A phenylalanine sits on a loop near the end of the target chain, offering its aromatic ring to a binder. It belongs to the FAD-binding FR-type domain of the sulfite reductase [NADPH] flavoprotein alpha-component from Buchnera aphidicola subsp. Acyrthosiphon pisum.

Target sequence: KNPAEGIILTNQKITGRNSKKDVHHIEIDISNLNIKYSPGDALGVWYKNDSNLVKNILELLSINISETITIKNDVITIFDALQNHFELTNNTKNIIKSYANFSKNKFLKDIISNDSDLENYTINTPLIKMIHDHPLKLSSQQLIGLLRPLTPRLYSISSSQEEIDNEIHITVGVVKKLISGHVYLGGASGYLSQSLKSDDIIKIFIQTNDNFRLP

Starting minibinder, 69 residues: SFEERFDRMLDSIPDDDGEALFDVQQQFMRALPEEAARVGLSPEEVREIIENFHKASLEVLRRVRRAFR

Here is the predicted structure of the unmutated complex.
């Protein structure tokens, strides 16, 4: 999909410090874009991975941050590749299996040999936790081969173009997992809540509601 | 009616409760496809229901935002 570039007008937390949920109201200026949306459409958002997350992963895998790789004909650093092009927060069974095979770790090998253990580990272990618990040396190409491409996230549009013609508003609940005393943020919701400020550019597209399904 | 149910839910949100507003919005979006299928709503009817909900939700949002400025 070819993203348009909206401009953040407002990013306001609308929950108190003692609330169980962290919720943000976000307003996006689309006045310079030739886009229209209808009731029920969703906003697709491309996000960037947190730079500290990227640095931590590379350190744990003994990969030089400035090392370059080729993606589709572009030469970019491994840092830029991870920050902008790959999923780094969610773990999957396939990622776990591949990582276990590289690591030769008995613990991980035992987990992947039992479907129930693998399912449980997948649900309970974010990608960074697996890497932290079981570090190893990988090449940049081995790492990229493990990972899934970054995909945009969909948010229900809470504004009406009849009411506010040149803005899109979304309400974002920040995804948090507490695992062994550590908080792990969702990739997109963490980006939207923590990284975006007024006047920042956000890459977006409109997902039409052709089948009446909303995220 | 479905619309009246959600209007009542929105009306009941305290002035400073952004968590409740978020929860109602999520419930609406989750419930609407099932209701539309159950009743046989046309796409046009669905869009109108969503538009009306967004307008009502915006009024509540304005109220809640004032509490956190």
């Amino acid at each position: 999909k070819n993203p348009a570039e909206g401009i953040i007008l407002t990013n306001q937390k609308i929950t108190g410090r003692n609330s169980k949920k962290d919720v943000h109201h976000i307003e996006i200026d689309i006045s310079n874009l030739n886009i229209k949306y209808s009731p029920g459409d969703a906003l697709g958002v491309w996000y960037k991975n947190d730079s500290n997350l990227v640095k931590n992963i590379l350190e744990l895998l003994s990969i030089n941050i400035s090392e370059t790789i080729t993606i589709k004909n572009d030469v970019i650093t491994i840092f830029d590749a991870l920050q902008n092009h790959f999923e780094l927060t969610n773990n999957t069974k396939n990622i776990i299996k591949s990582y276990a095979n590289f690591s030769k770790n008995k613990f991980l090998k035992d987990i992947i040999s039992n479907d129930s253990d693998l399912e449980n580990y997948t649900i309970n272990t974010p990608l960074i936790k697996m890497i932290h618990d079981h570090p190893l040396k990988l090449s940049s190409q081995q790492l990229i081969g493990l990972l899934r491409p970054l995909t945009p996230r969909l948010y229900s549009i809470s504004s009406s173009q009849e009411e506010i013609d040149n803005e899109i508003h979304i309400t974002v609940g920040v995804v948090k997992k507490l695992i062994s005393g550590h908080v792990y943020l969702g990739g997109a919701s963490g980006y939207l809540s923590q990284s975006l400020k007024s006047d920042d550019i956000i890459k977006i597209f409109i997902q039409t509601n052709d089948n009446f399904r909303l995220p | 009616s479905f619309e009246e149910r959600f209007d009542r839910m929105l009306d009941s949100i305290p002035d400073d409760d952004g968590e409740a507003l978020f929860d109602v919005q999520q419930q609406f979006m989750r419930a609407l496809p099932e209701e539309a299928a159950r009743v046989g709503l046309s796409p046009e009817e669905v869009r109108e229901i969503i538009e009306n909900f967004h307008k009502a939700s915006l009024e509540v949002l304005r109220r809640v935002r004032r509490a956190f400025r």

The binder's second and third helices lie across the site, reaching from that ring, target Phe212, to the strand and loop around target Gln12 and Ile14. Each variant adds substitutions to the running best and is compared with it. All structures and binding effects here are computed rather than measured, and may be mistaken.

## Variant 1: E19R/H54Q/R65K

E19R/H54Q/R65K comes out far behind the starting design in the prediction. Originally, binder Glu19 hydrogen-bonds to target Ser19, binder His54 to the backbone of target Ile157 and Ser159, and binder Arg65 to target Gln12, while also forming a salt bridge with target Glu27. The variant cannot be placed reliably, so disruption of these polar contacts is only a plausible explanation. The starting design remains the running best.

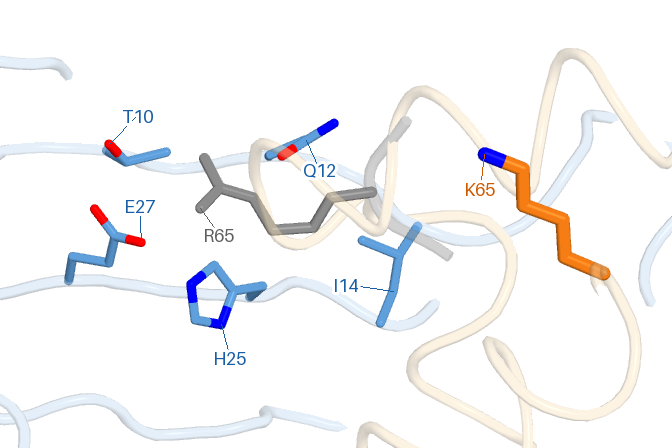
R65K laid onto the earlier pose near target Gln12, His25 and Glu27, with the old side chain gray, the new one orange and target residues blue. The close-ups each come from a single predicted structure, whose polar contacts are dashed; some don't hold up in repeat predictions, and the text doesn't count them.

## Variant 2: L32R/E51Q/F68A

With L32R/E51Q/F68A, computed binding goes down sharply. In the running best, binder Leu32 rests on target Phe212, binder Glu51 hydrogen-bonds to target Ser160, and binder Phe68 covers target Ile14, Thr15 and Gly16. No dependable arrangement emerges for the variant. Adding a charge at one end of the interface and removing a ring at the other may spoil both nonpolar patches.

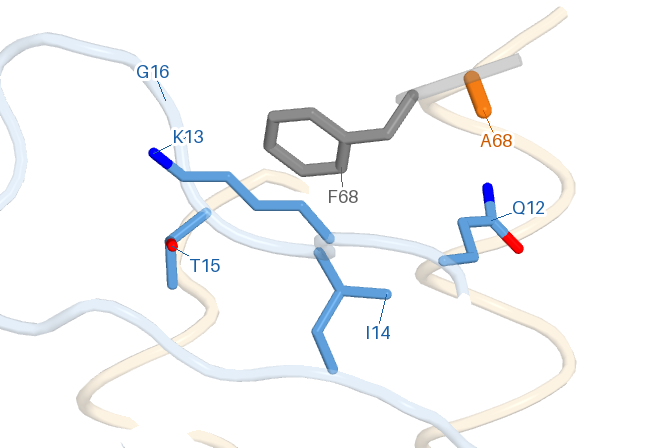
F68A laid onto the earlier pose, beside target Gln12, Ile14, Thr15 and Gly16.

## Variant 3: F22A/V46K/R69H

F22A/V46K/R69H is predicted to destabilize the complex severely, leaving its geometry uncertain. Binder Phe22 had lain against target Val23, Thr171 and Gly173, and binder Val46 against target Phe212, while the binder's terminal Arg69 only grazed target Gln12. Alanine could leave a gap and lysine could bury a charge, though their effects cannot be separated.

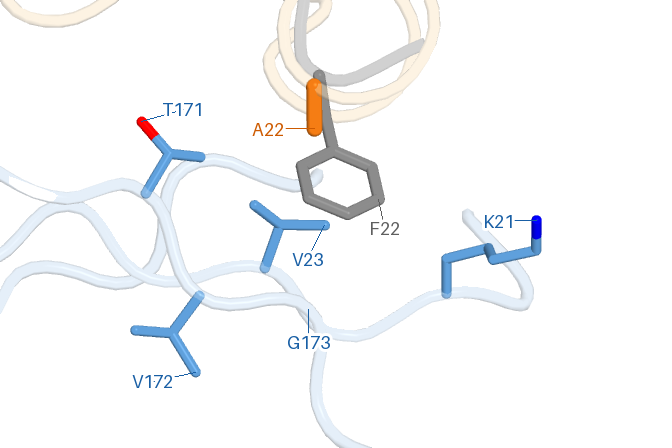
F22A with target Lys21, Val23, Thr171 and Gly173.

## Variant 4: L61F

The modelled interface deteriorates with L61F. Both leucine and phenylalanine at this third-helix position touch target His25, but in the variant, binder Arg65 loses its packing against target Gln12 and His25. The larger ring seems to crowd its neighbor one helical turn away, so leucine stays.

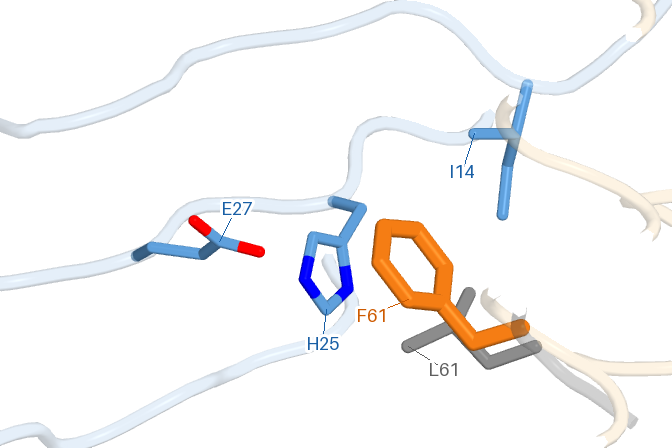
L61F beside target Ile14, His25 and Glu27.

## Variant 5: D11A

D11A comes out ahead in the prediction and becomes the running best. The position is on the binder's first helix, where neither side chain has a lasting contact with the target. The gains appear elsewhere: binder Glu19 hydrogen-bonds to the backbone of target Lys20, binder Phe22 reaches target Lys21, and binder Met29 meets target Phe212. The second helix may settle differently, although the contacts do not show why.

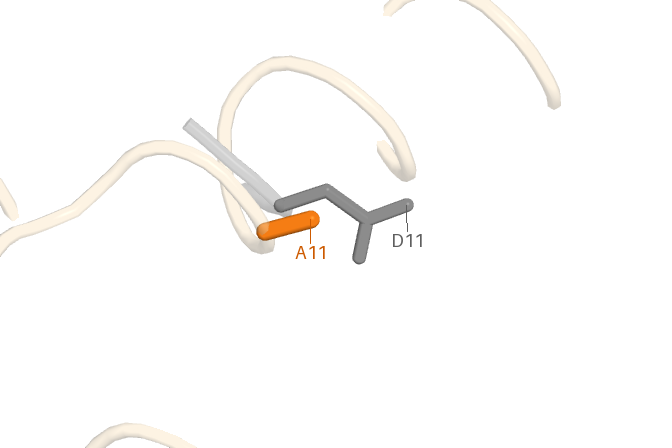
D11A, with no target residue close enough to draw.

## Variant 6: E19K/V46Y/R47E

Computed binding goes down steeply when E19K/V46Y/R47E is added to the D11A design, and the binder has no reliable placement. Binder Glu19 had sat against target Lys21, where a lysine would bring like charges together. Binder Val46 and Arg47 had touched target Phe212 and Pro39 respectively, so extra bulk and a second charge reversal could also contribute.

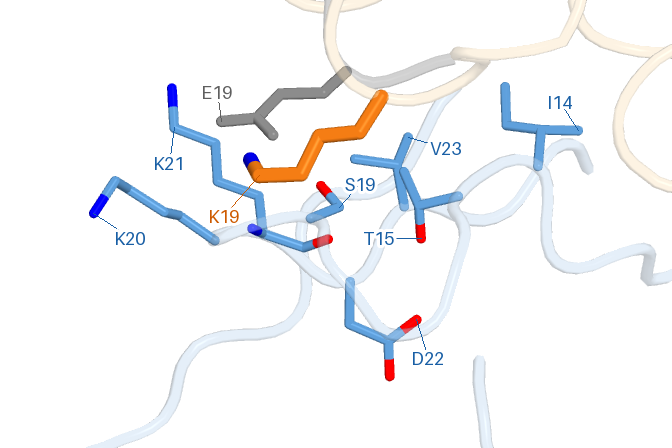
E19K laid onto the earlier pose, near target Ser19, Lys20 and Lys21.

## Variant 7: E19K/L32K/R69K

E19K/L32K/R69K falls far behind in the prediction, with no trustworthy structure to inspect. Replacing binder Glu19 again puts positive charge near target Lys21, and replacing binder Leu32 gives target Phe212 a charged neighbor in place of a nonpolar one. Both are likelier causes than the conservative change at binder Arg69, which hardly reaches the target.

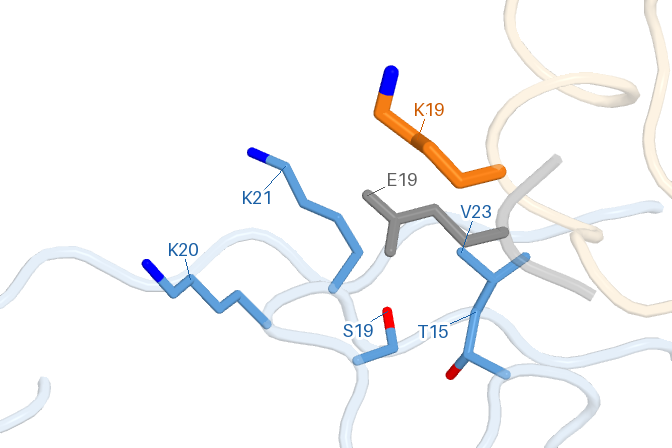
E19K with target Ser19, Lys20, Lys21 and Val23.

## Variant 8: L32W/P33F/I50F

Under L32W/P33F/I50F, the modelled interface deteriorates greatly. Binder Leu32, Pro33 and Ile50 had gathered around target Phe212, with the isoleucine also touching target Pro39 and Gly40. The replacements are all hydrophobic, yet no convincing complex forms. Their large rings probably overfill the space that the target's own ring needs.

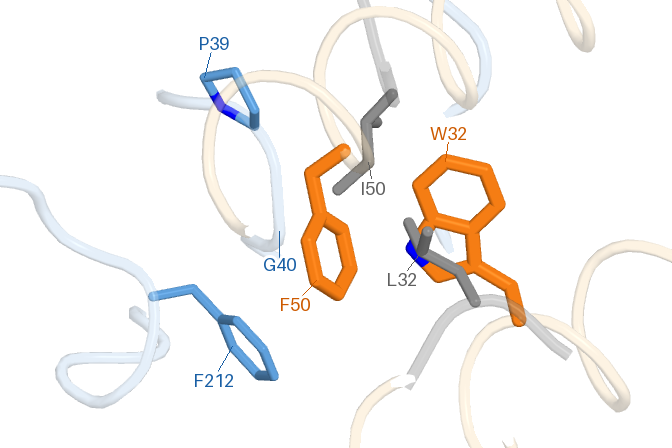
I50F and L32W with target Pro39, Gly40 and Phe212.

## Variant 9: P33F/P43F/R65L

P33F/P43F/R65L is predicted to destabilize the complex strongly, and its contacts cannot be assigned. Leucine cannot reproduce the side-chain hydrogen bond and salt bridge that binder Arg65 makes with target Gln12 and Glu27. Binder Pro33 had touched target Phe212, and binder Pro43 had skimmed target Leu214. Replacing these prolines might also reshape the helices.

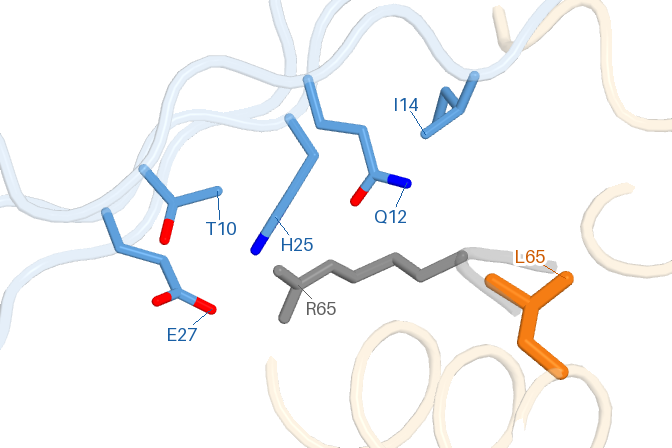
R65L laid onto the earlier pose, near target Gln12, His25 and Glu27.

## Variant 10: P14A/F22L/R66E

P14A/F22L/R66E leaves computed binding about level, and the D11A design stays the running best. Binder Leu22 keeps the phenylalanine's contacts with target Val23 and Thr171 but not those with Lys21 and Gly173. Binder Glu19 loses its bond to target Lys20, and binder Asp23 its salt bridge to target Lys21. The other substituted positions make no steady target contact, so why these losses cost so little is unclear.

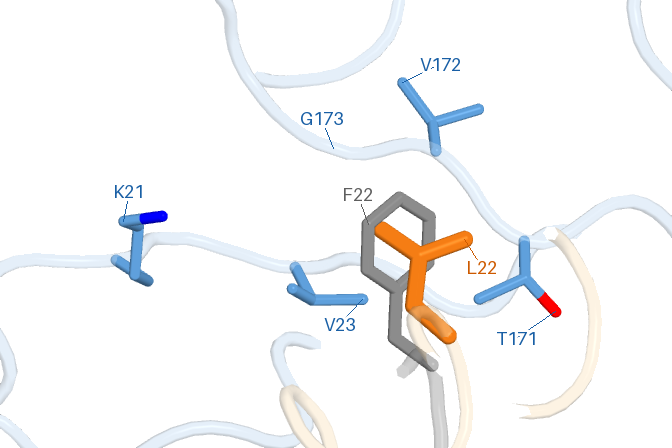
F22L beside target Lys21, Val23, Thr171 and Gly173.

## Variant 11: F68Y

F68Y comes out about even in the prediction and is not kept. Near the end of the third helix, tyrosine preserves the packing on target Ile14, Thr15 and Gly16 and adds a hydrogen bond to that glycine's backbone. Elsewhere, binder Arg47 loses touch with target Pro39. A new hydrogen bond may bring little when it merely replaces one with water.

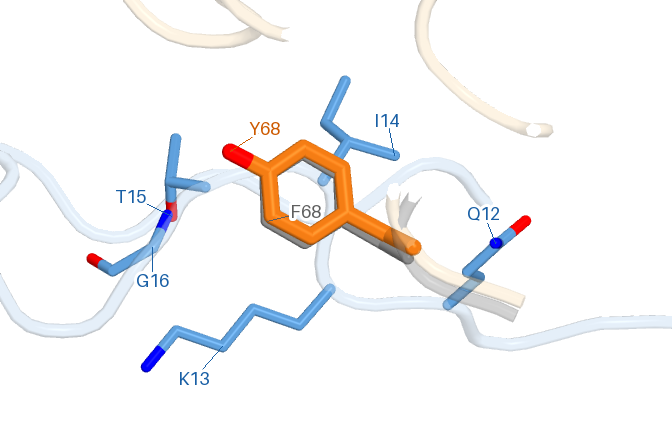
F68Y with target Gln12, Ile14, Thr15 and Gly16.

## Variant 12: F22L/H54N/L58H

With F22L/H54N/L58H, the modelled interface improves, and all three substitutions join D11A in the running best. Binder Leu22 and its neighbors lose the same contacts as in variant 10. Binder Asn54 stays against target Ser158 but lacks the histidine's bond to the backbone of target Ile157. Binder His58 just brushes target His169, where leucine had no steady contact. These contacts do not explain the gain, and no single substitution can be credited.

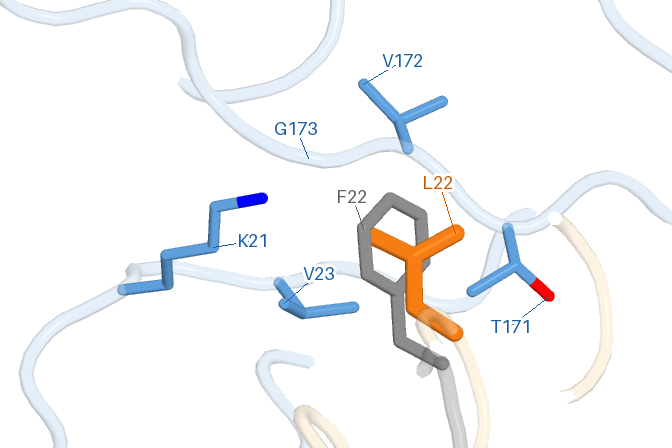
F22L with target Lys21, Val23, Thr171 and Gly173.

## Variant 13: F68Y

On the new running best, F68Y leaves the modelled interface about as good as before and is set aside. The ring still covers target Ile14, Thr15 and Gly16, and the bond to the glycine's backbone reappears. Nothing is lost elsewhere this time, which supports the idea that this bond is worth little alone.

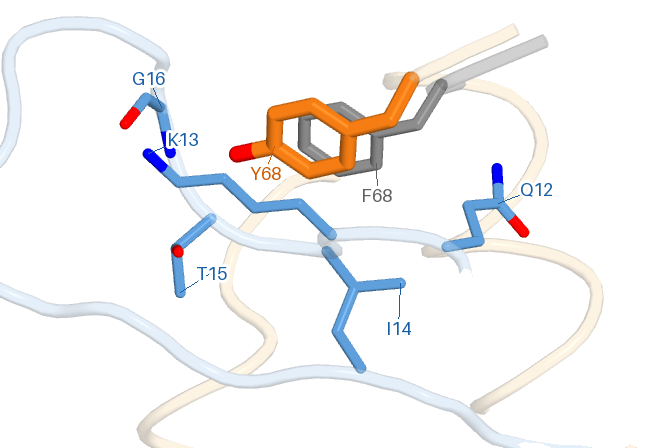
F68Y beside the target stretch from Gln12 to Gly16.

## Variant 14: D7N/A31L/E51A

Computed binding is essentially unchanged by D7N/A31L/E51A, which is not carried forward. Binder positions 7 and 31 have no regular partner on the target. Binder Ala51 still touches target Pro39, but gives up both the glutamate's hydrogen bond to target Ser160 and its unfavorable approach to target Glu162. The lost bond and the relieved repulsion may cancel.

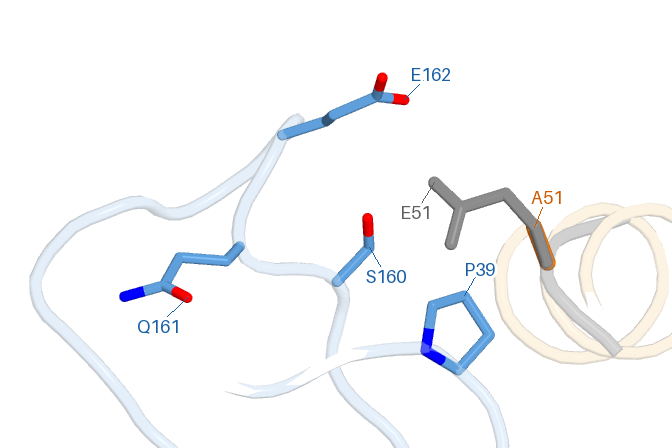
E51A with target Pro39, Ser160 and Glu162.

## Variant 15: E19W/M29H/L32N

E19W/M29H/L32N comes out far behind in the prediction, without a credible binding geometry. Tryptophan removes the charge of binder Glu19 and may be too bulky beside target Ser19 and Lys21. Asparagine is likely a poorer partner for target Phe212 than binder Leu32. Binder Met29 had only a glancing contact with target Ser156, so its part is hard to judge.

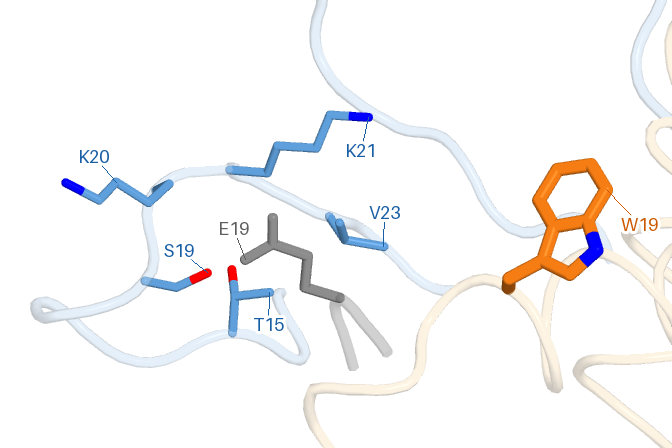
E19W laid onto the earlier pose, near target Ser19, Lys20 and Lys21.

## Variant 16: P43A/V46T/R65M

P43A/V46T/R65M is predicted to destabilize the complex greatly, and the binder's position becomes uncertain. Methionine is long but lacks the charge and hydrogen-bond donors that binder Arg65 presents to target Glu27 and Gln12. Threonine resembles binder Val46 in shape but brings a hydroxyl toward target Phe212. Either mismatch could matter, whereas binder Pro43 had no persistent target contact.

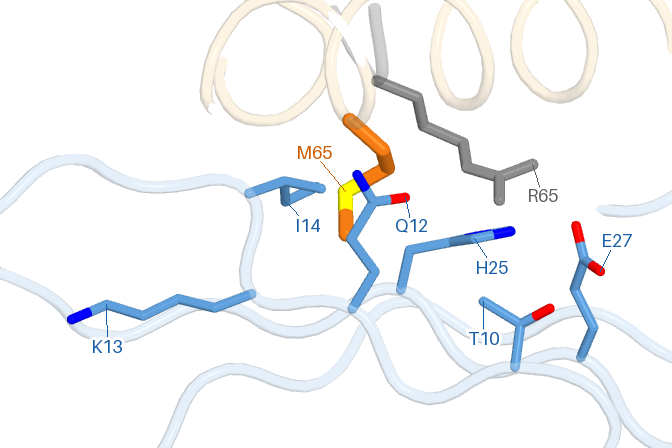
R65M laid onto the earlier pose, beside target Gln12, His25 and Glu27.

## Variant 17: A37E/A67V/F68Y

Computed binding goes up with A37E/A67V/F68Y, and all three substitutions enter the running best. Binder Tyr68 again bonds to the backbone of target Gly16, while binder positions 37 and 67 make no steady target contact before or after. Binder Met29 now meets target Leu214, and binder Arg47 gains contact with target Phe212 as binder Leu32 loses it. Since F68Y alone was neutral, the gain presumably involves one or both of its companions, perhaps through this repacking.

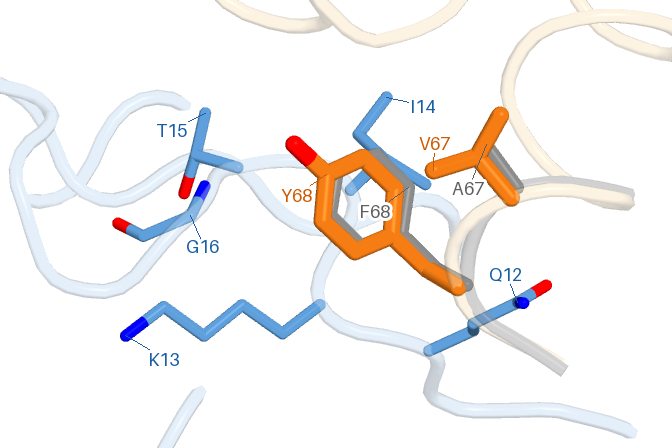
F68Y and A67V with target Gln12, Ile14, Thr15 and Gly16.

## Variant 18: I50N

The modelled interface deteriorates drastically with I50N, so the running best stands. From the third helix, binder Ile50 had nestled among target Pro39, Gly40 and Phe212, and with asparagine no reliable complex is found. Here the effect belongs to one substitution. Asparagine is similar in size but polar, which suggests that this spot needs a nonpolar side chain.

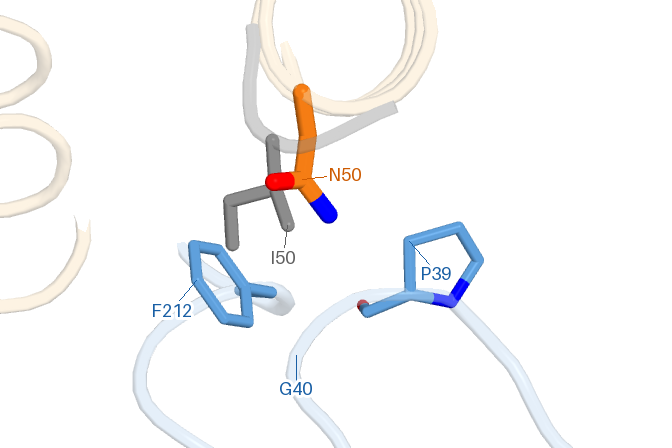
I50N with target Pro39, Gly40 and Phe212.

## The resulting design

The overall best is variant 17, which carries D11A/F22L/A37E/H54N/L58H/A67V/F68Y and comes out far ahead of the starting design in the prediction.

Final sequence: SFEERFDRMLASIPDDDGEALLDVQQQFMRALPEEAERVGLSPEEVREIIENFNKASHEVLRRVRRVYR

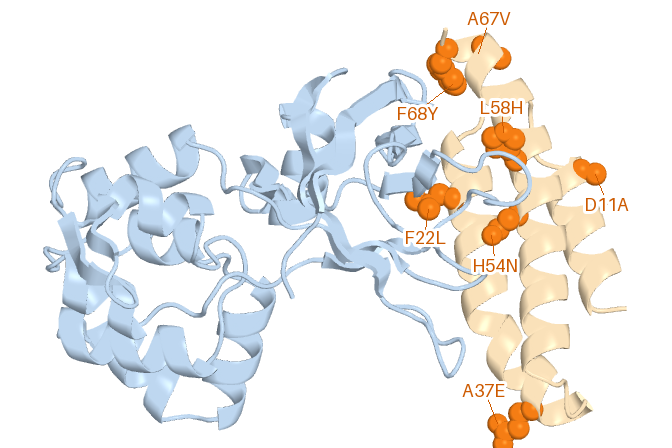
The whole final complex, with the target pale blue, the binder pale orange and the side chains that differ from the start as orange spheres.

## What this target wants from a binder

The predictions favor moderately sized nonpolar side chains around target Phe212, Pro39 and Gly40. Binder Ile50 has the clearest support. Every variant that adds charge, polarity or bulk at binder Leu32, Pro33 or Val46 also falls far behind, though always with other substitutions present.

Across the rest of the site, they favor binder Arg65 facing target Gln12 and Glu27, and binder Glu19 beside target Ser19 and Lys21, again on the evidence of combined substitutions. Against target His25, binder position 61 does better with leucine than phenylalanine. Either of those residues serves at binder position 22, over target Val23 and Thr171, and either phenylalanine or tyrosine serves at binder position 68, along target Ile14 to Gly16. Binder position 51 appears to tolerate alanine, and position 54 asparagine.

Every predicted gain includes a substitution at a position with no steady target contact, so such positions deserve attention. At the interface itself, the predictions argue against polar or oversized groups around target Phe212, positive charge beside target Lys21, and removal of the arginine that pairs with target Glu27.